Mutating a helical minibinder against an NlpC/P60 domain-containing protein

The site on this NlpC/P60 domain-containing protein from Pseudonocardiaceae posed a problem of mixed chemistry. Nonpolar side chains lay among exposed backbone groups, glycine-containing loops and charges of both signs. An 82-residue minibinder, presenting two helices, had to cover the oily surface without stripping water from polar groups that it could not pair.

Target sequence: MSRAEILTRARSWLHPAVAYSSTGYHDNEFGSYRTDCSGYVAMAWALPGRPLDPSGGVDTLGLVRLSTAVTKADLRPGDALVDCFGIVPERHVTLFERWVDSSRTVYWGYEQAIGSGAVHRQIPYPYEQIRGLYLPCTRRNIVSFGHN

Starting binder sequence: QEEEKYTEEDVKQKAKDLIVQFKFFISFVERNRGLIKSLLFGDPDEDSVEVAEELKDLLEKFKKNIKRLFKMEEQVAEQEQQ

The two are predicted to dock like this:
């Protein structure tokens, strides 16, 4: 799957915004997925949803198992910023789209979060300027067609 | 003192989570080894300093998580004696 396809999938939950629920599911043309932060990224990354994965998508540690760390400089559209290091309520994940500018301090990203639901917004890097908890990673076996 | 009771399965799951977190941390160190080398032996730049701060924060988080695992183990052992 391409990086452009990841972003197309991410946008499919924005209008109307899919509300956040750790026990809910959203169905659309891309499948049936849990409506929390990791369910949204599992959907965007085209990882198994329901019925193949009855949970509606891997959790944050599952995303980490299916990814590899990258440097900040190597972030590409469709990559993720993951905080998997806390207890479950502290974990979160966002999708990276592009830097706002060359300072690399704010990025356009997609996330599914309590309060906002699914949203496309400017996010202070790595997530609200929290260091060391949100690390950049890319999905394994992603295909790039010269969008680097 | 009115903490939630932990089971042996909770302790096992916490240990499994730590293993996954540590493997991801190793991936981070490996992918950033050029910047880490610059910190230790070369001309560090802004990206190298940022990685150093991330390493510091992650090590503190691992210390906290390991302490939590041991506290959970102690609680399970105490509950089994009662």
């Amino acid at each position: 799957m391409s990086r452009a396809e990841i972003l197309t999938r991410a946008r499919s939950w924005l209008h109307p915004a899919v509300a956040y629920s750790s026990t809910g599911y959203h169905d659309n043309e891309f499948g049936s997925y849990r409506t929390d932060c990791s369910g949204y990224v599992a959907m965007a990354w085209a990882l198994p949803g329901r019925p193949l994965d009855p949970s509606g998508g891997v959790d944050t540690l599952g995303l980490v198992r299916l990814s590899t760390a990258v440097t900040k400089a190597d972030l590409r559209p469709g990559d993720a910023l993951v905080d998997c290091f806390g207890i479950v309520p502290e974990r979160h994940v966002t999708l990276f789209e592009r830097w706002v500018d060359s300072s690399r301090t704010v990025y356009w990203g997609y996330e599914q979060a309590i309060g906002s639901g699914a949203v496309h917004r400017q996010i202070p890097y790595p997530y609200e300027q929290i260091r060391g908890l949100y690390l950049p990673c890319t999905r394994r076996n992603i295909v790039s067609f010269g969008h680097n | 003192q009115e903490e939630e009771k932990y089971t042996e399965e909770d302790v096992k799951q916490k240990a499994k989570d730590l293993i996954v977190q540590f493997k991801f941390f190793i991936s981070f160190v490996e992918r950033n080894r050029g910047l880490i080398k610059s910190l230790l032996f070369g001309d560090p730049d802004e990206d190298s300093v940022e990685v150093a701060e991330e390493l510091k924060d992650l090590l503190e988080k691992f210390k906290k998580n390991i302490k939590r695992l041991f506290k959970m183990e102690e609680q399970v052992a105490e509950q089994e004696q009662q």

All structures and binding outcomes here were computational estimates, and none was measured. Mutations were made in the binder, and each variant was compared with the baseline, meaning the best design up to that point.

1. Predicted binding for the N32L, D57E and L58M variant was far weaker than for the starting design. In the baseline, L58 lay against target F85, G132 and L135, D57 met target G132, and N32 only grazed target V70 and T71. The variant could not be placed reliably, and the loss could not be assigned to any one mutation. All three were dropped.

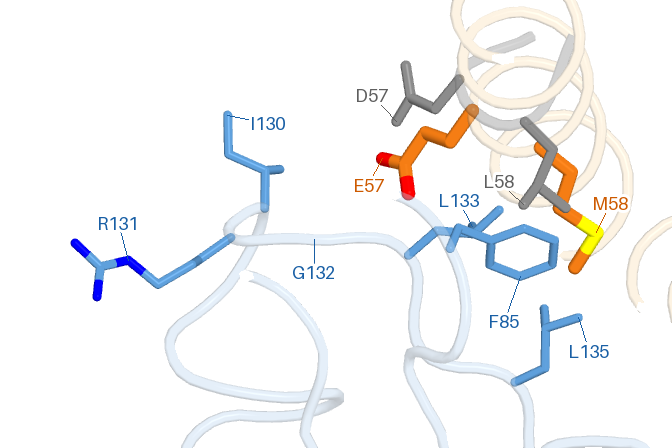
L58M and D57E near target F85, G132 and L135, with old side chains in gray, new ones in orange and target residues in blue. Only one of the repeated predictions is pictured each time, with dashes for its possible hydrogen bonds; only those that persist from model to model count as bonds in the text.

2. With E50S, binding was expected to be much poorer. E50, on the second helix, had rested against target K72 and formed a salt bridge with it. Serine has neither the charge nor the reach for that pairing, which may explain why no dependable complex emerged. E50 was retained.

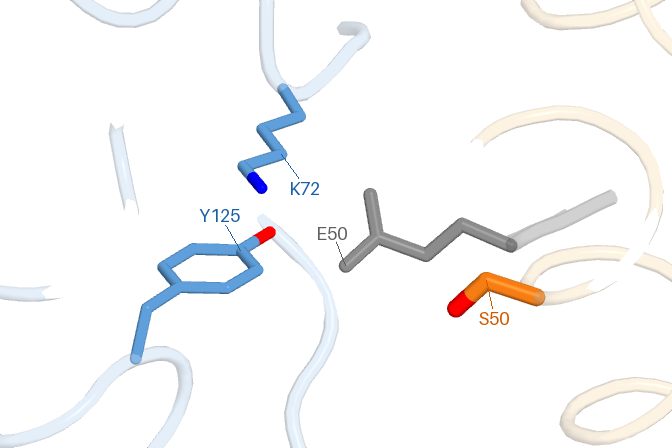
E50S beside target K72 and Y125.

3. As a result of D57S, predicted affinity was gained. Serine touched target G132 just as aspartate had, and binder K61 picked up a contact with target G86. A small neutral side chain plausibly cost less to bury against the loop than a carboxylate with no positive partner. The D57S variant became the baseline.

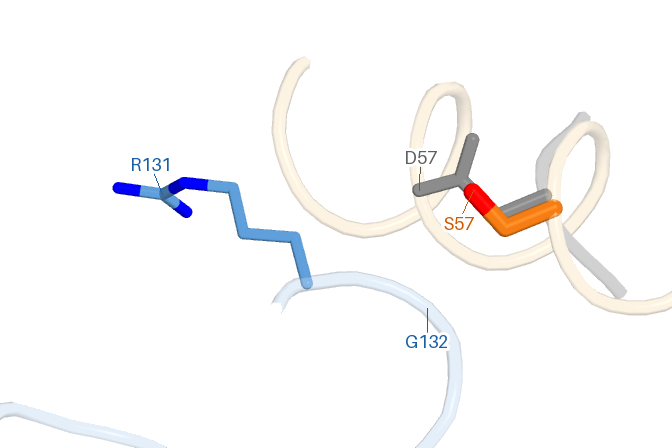
D57S beside target R131 and G132.

4. Modelled binding strength for the F28Y variant seemed level with the baseline. Either ring, projecting from the first helix, leaned on target L135, and the added hydroxyl found no hydrogen bond across the interface. F28 stayed.

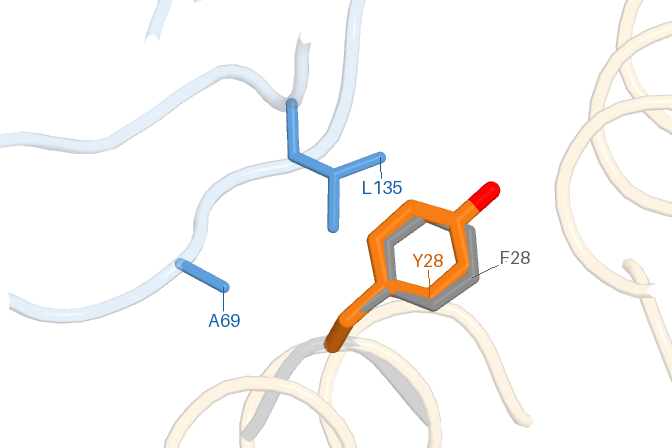
F28Y with target A69 and L135.

5. When K14F, F24M and S27N were combined, binding was predicted to be far poorer. Along the first helix, K14 had brushed target I87, S27 had hydrogen-bonded to the backbone of target A69, and F24 had sat among target V64, A69, V82, C84, F85, L135 and C137. The variant had no trustworthy pose to show which change mattered, and it was set aside.

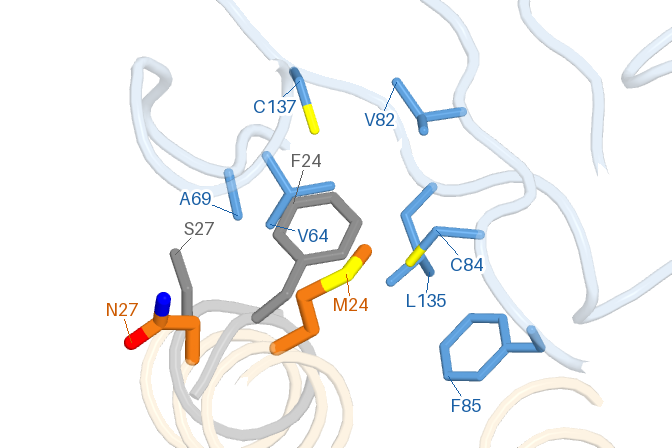
F24M and S27N facing target V64, A69, F85 and L135.

6. Through F24M alone, a large amount of computed affinity was lost. Again no reliable pose formed, so this mutation could have sufficed for the previous result. This particular baseline apparently depended on the broad, rigid ring covering the nonpolar patch around target V64, F85 and L135, and flexible methionine did not stand in for it. F24 was kept.

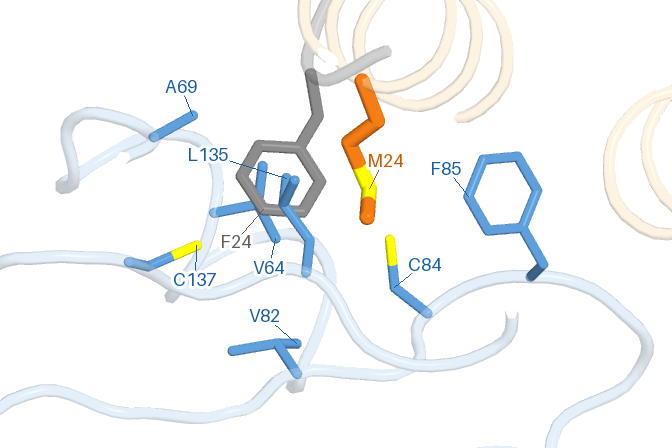
F24M among target V64, V82, C84, F85, L135 and C137.

7. Predicted binding strength for the Q21M, R31A and E54N variant was far higher than for the baseline. M21 kept glutamine's contacts with target L61, C84 and F85 but gave up its hydrogen bond to the C84 backbone. A31 still touched target A69 and V70, without arginine's salt bridge to target D74, and position 54 shifted from target G132 to L135. The bridge from binder D17 to target R91 also disappeared. Having less polar side chains against nonpolar surface may have outweighed these losses, although no mutation was isolated. All three entered the baseline.

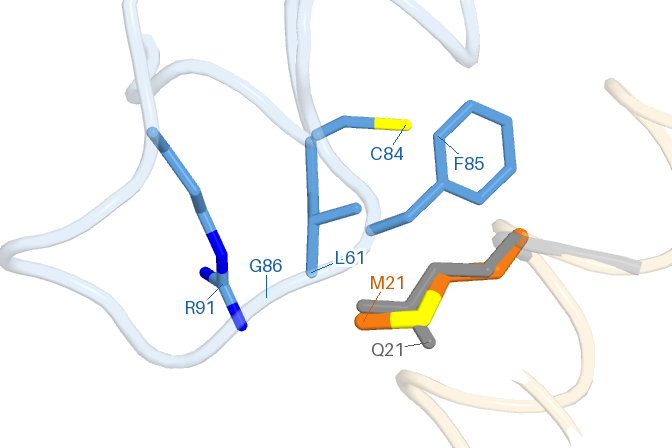
Q21M near target L61, C84, F85 and R91.

8. With N32Q, binding was expected to be comparable. Where asparagine had scarcely reached target V70 and T71, the longer glutamine hydrogen-bonded to the V70 backbone and rested on T71. A bond at the rim may simply have replaced one to water. The mutation was not carried forward.

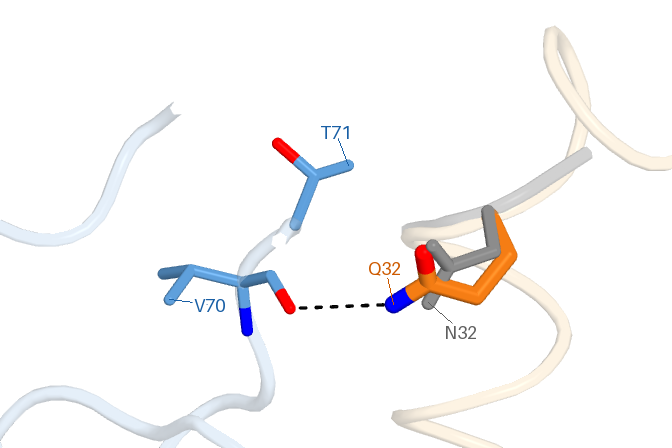
N32Q beside target V70 and T71.

9. As a result of A31W, D47Y and F62I, predicted affinity fell steeply. In the baseline, A31 had fitted against target A69 and V70, D47 had paired with target R104, and F62 had touched target F85. Crowding by tryptophan, loss of the charge pair and removal of the ring were all possible causes, but there was no credible complex to distinguish them. The baseline stood.

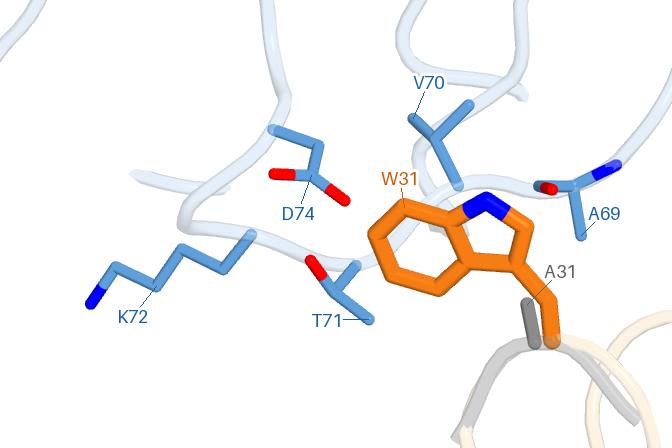
A31W near target A69, V70 and D74, with the variant laid onto the earlier design's pose.

10. Computed binding for the L58I variant seemed about equal to the baseline. Isoleucine preserved leucine's contacts with target F85 and L135 and lost the one with L133. This part of the second helix appeared to tolerate different branching in an equally nonpolar side chain. L58 remained.

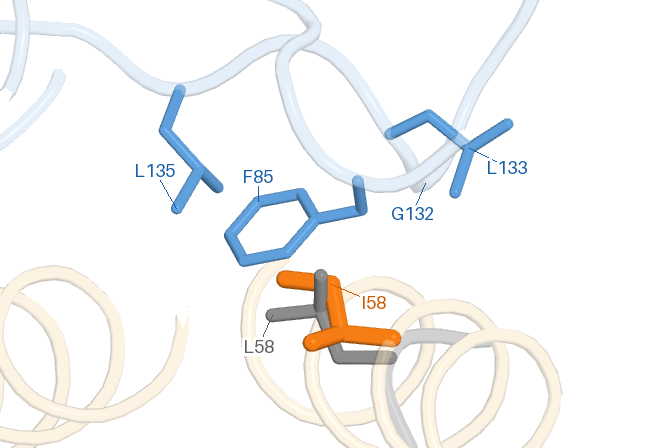
L58I against target F85, L133 and L135.

11. When F24M was made in the current baseline, binding was predicted to be comparable. Methionine kept target V64, A69 and F85, added S67, and let go of V82, C84, L135 and C137, while binder V20 gained a contact with target V64. The same mutation had been very costly in variant 6, so Q21M, R31A and E54N together had presumably made the interface less reliant on the ring. With nothing gained, F24 stayed.

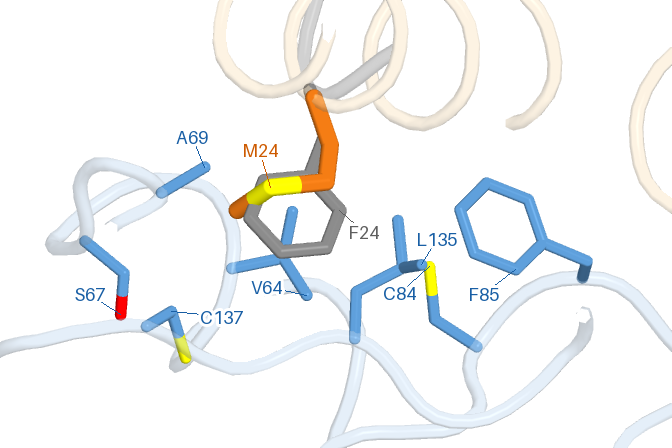
F24M with target V64, S67, A69 and F85.

12. Following F28L, D47T and E53G, much of the modelled affinity was lost. F28 had touched target L135, D47 had bridged to target R104, and E53 had skimmed target R131, whereas the variant found no convincing placement. Like variant 9, it lacked the charge at position 47, but the missing ring or a helix-loosening glycine could equally have contributed. It was discarded.

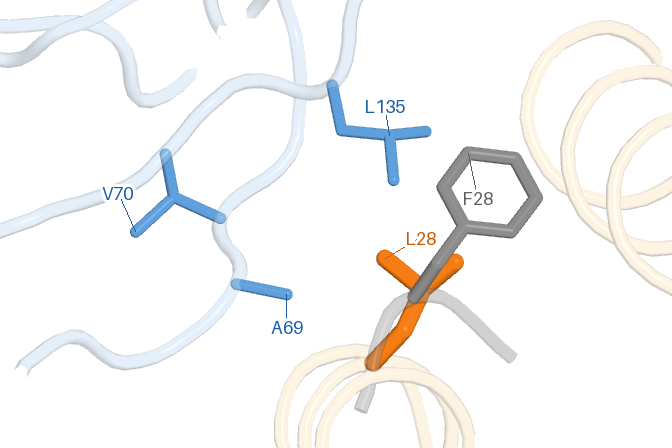
F28L near target A69, V70 and L135.

13. Predicted binding strength for the S27N variant matched the baseline. Asparagine maintained serine's hydrogen bond to the backbone of target A69 and added packing against T68 and A69, and binder D17 regained its bridge to target R91. Either small polar residue seemed able to serve this strand, and the extra contacts brought no evident benefit. S27 was retained.

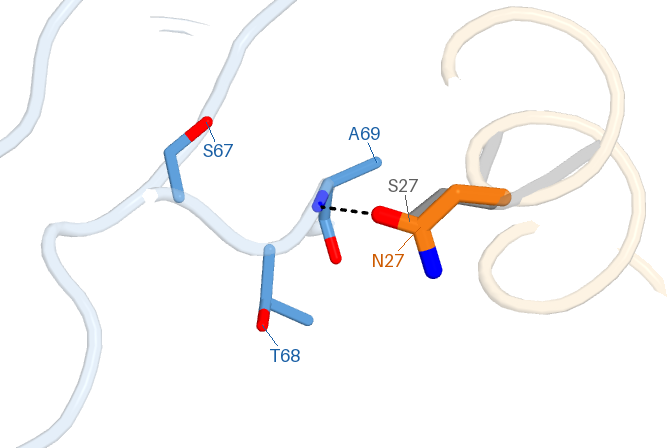
S27N alongside target S67, T68 and A69.

14. With F24L, S57Q and L58M, binding was expected to be much the same. L24 covered less than the ring had, reaching only target V64, F85 and L135. Q57 kept target L133 but not G132, and M58 kept all of leucine's partners. Binder V20 gained target V64, while K61 lost its bridge to target E90 and F62 left target F85. Positions 24 and 58 stayed nonpolar and 57 stayed neutral, which may have preserved the interface. None of these mutations was adopted.

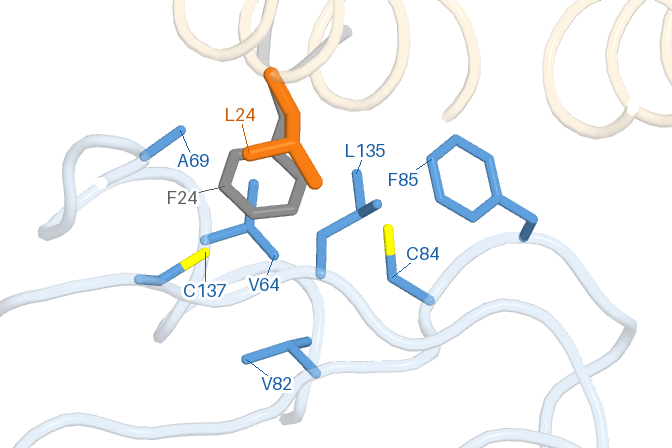
F24L among target V64, V82, F85, L135 and C137.

15. As a result of V20Q, A31T and N32Y, computed affinity dropped sharply. T31 and Y32 made new hydrogen bonds to the backbone of target A69 and V70, respectively, but S27 lost its bond to target A69 and F62 its contact with target F85. Q20 met target L61 and R65, as valine had. Burying an amide there, or shifting the helices with bulkier residues, might have been costly, though the contacts did not settle the cause. The variant was dropped.

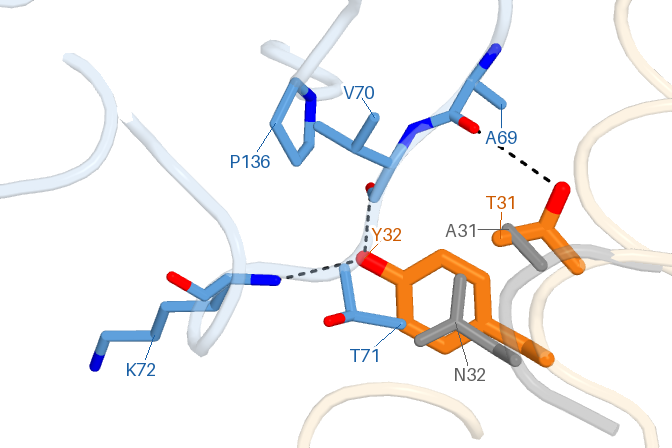
A31T and N32Y beside target A69, V70 and T71.

16. Modelled binding for the A52K variant seemed on a par with the baseline. Neither alanine nor lysine at this second-helix position made lasting contact with the target, consistent with a site outside the interface. Binder E50 gained packing and a hydrogen bond with target Y125, to no apparent advantage. A52 stayed.

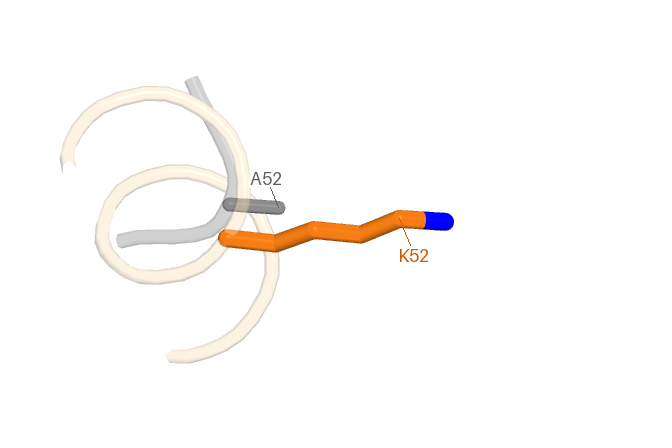
A52K, with no target residue close enough to be drawn.

The best design was variant 7, which carried Q21M, R31A, E54N and D57S and was predicted to bind far better than the start, with a confidently modelled interface.

Final binder sequence: QEEEKYTEEDVKQKAKDLIVMFKFFISFVEANRGLIKSLLFGDPDEDSVEVAENLKSLLEKFKKNIKRLFKMEEQVAEQEQQ

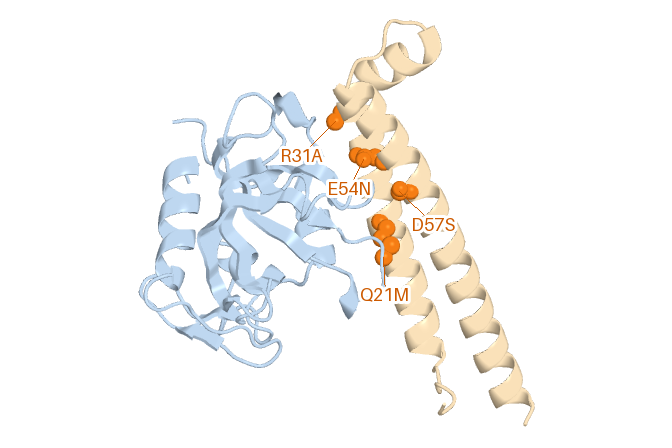
The whole final complex, with the target in pale blue, the binder in pale orange and side chains that differ from the start as orange spheres.

Overall, the predictions favored a nonpolar centre, with binder V20, M21, F24, F28, L58 and F62 covering the surface around target L61, V64, F85 and L135. Phenylalanine was the safest choice at position 24, where methionine was tolerated only in the improved background. Position 28 accepted either aromatic residue tried, and position 58 accepted leucine or isoleucine.

Beside that centre, they favored modest, uncharged side chains: serine at 57, serine or asparagine at 27 to bond with the backbone of target A69, and A31 and N54, whose benefit was seen only together with M21. Farther out, they favored an acid at position 50 facing target K72 and, less certainly, one at 47 facing target R104.

The changes to avoid, by these predictions, were shortening E50 to serine and keeping aspartate at 57. Bulk at 31, a polar residue at 20 and glycine at 53 were also suspect, though each was seen only in combination. Extra hydrogen bonds at the rim brought no predicted gain, so the target appeared to want its oily patch covered, the border of that patch kept largely neutral, and its outlying positive charges at K72 and R104 paired.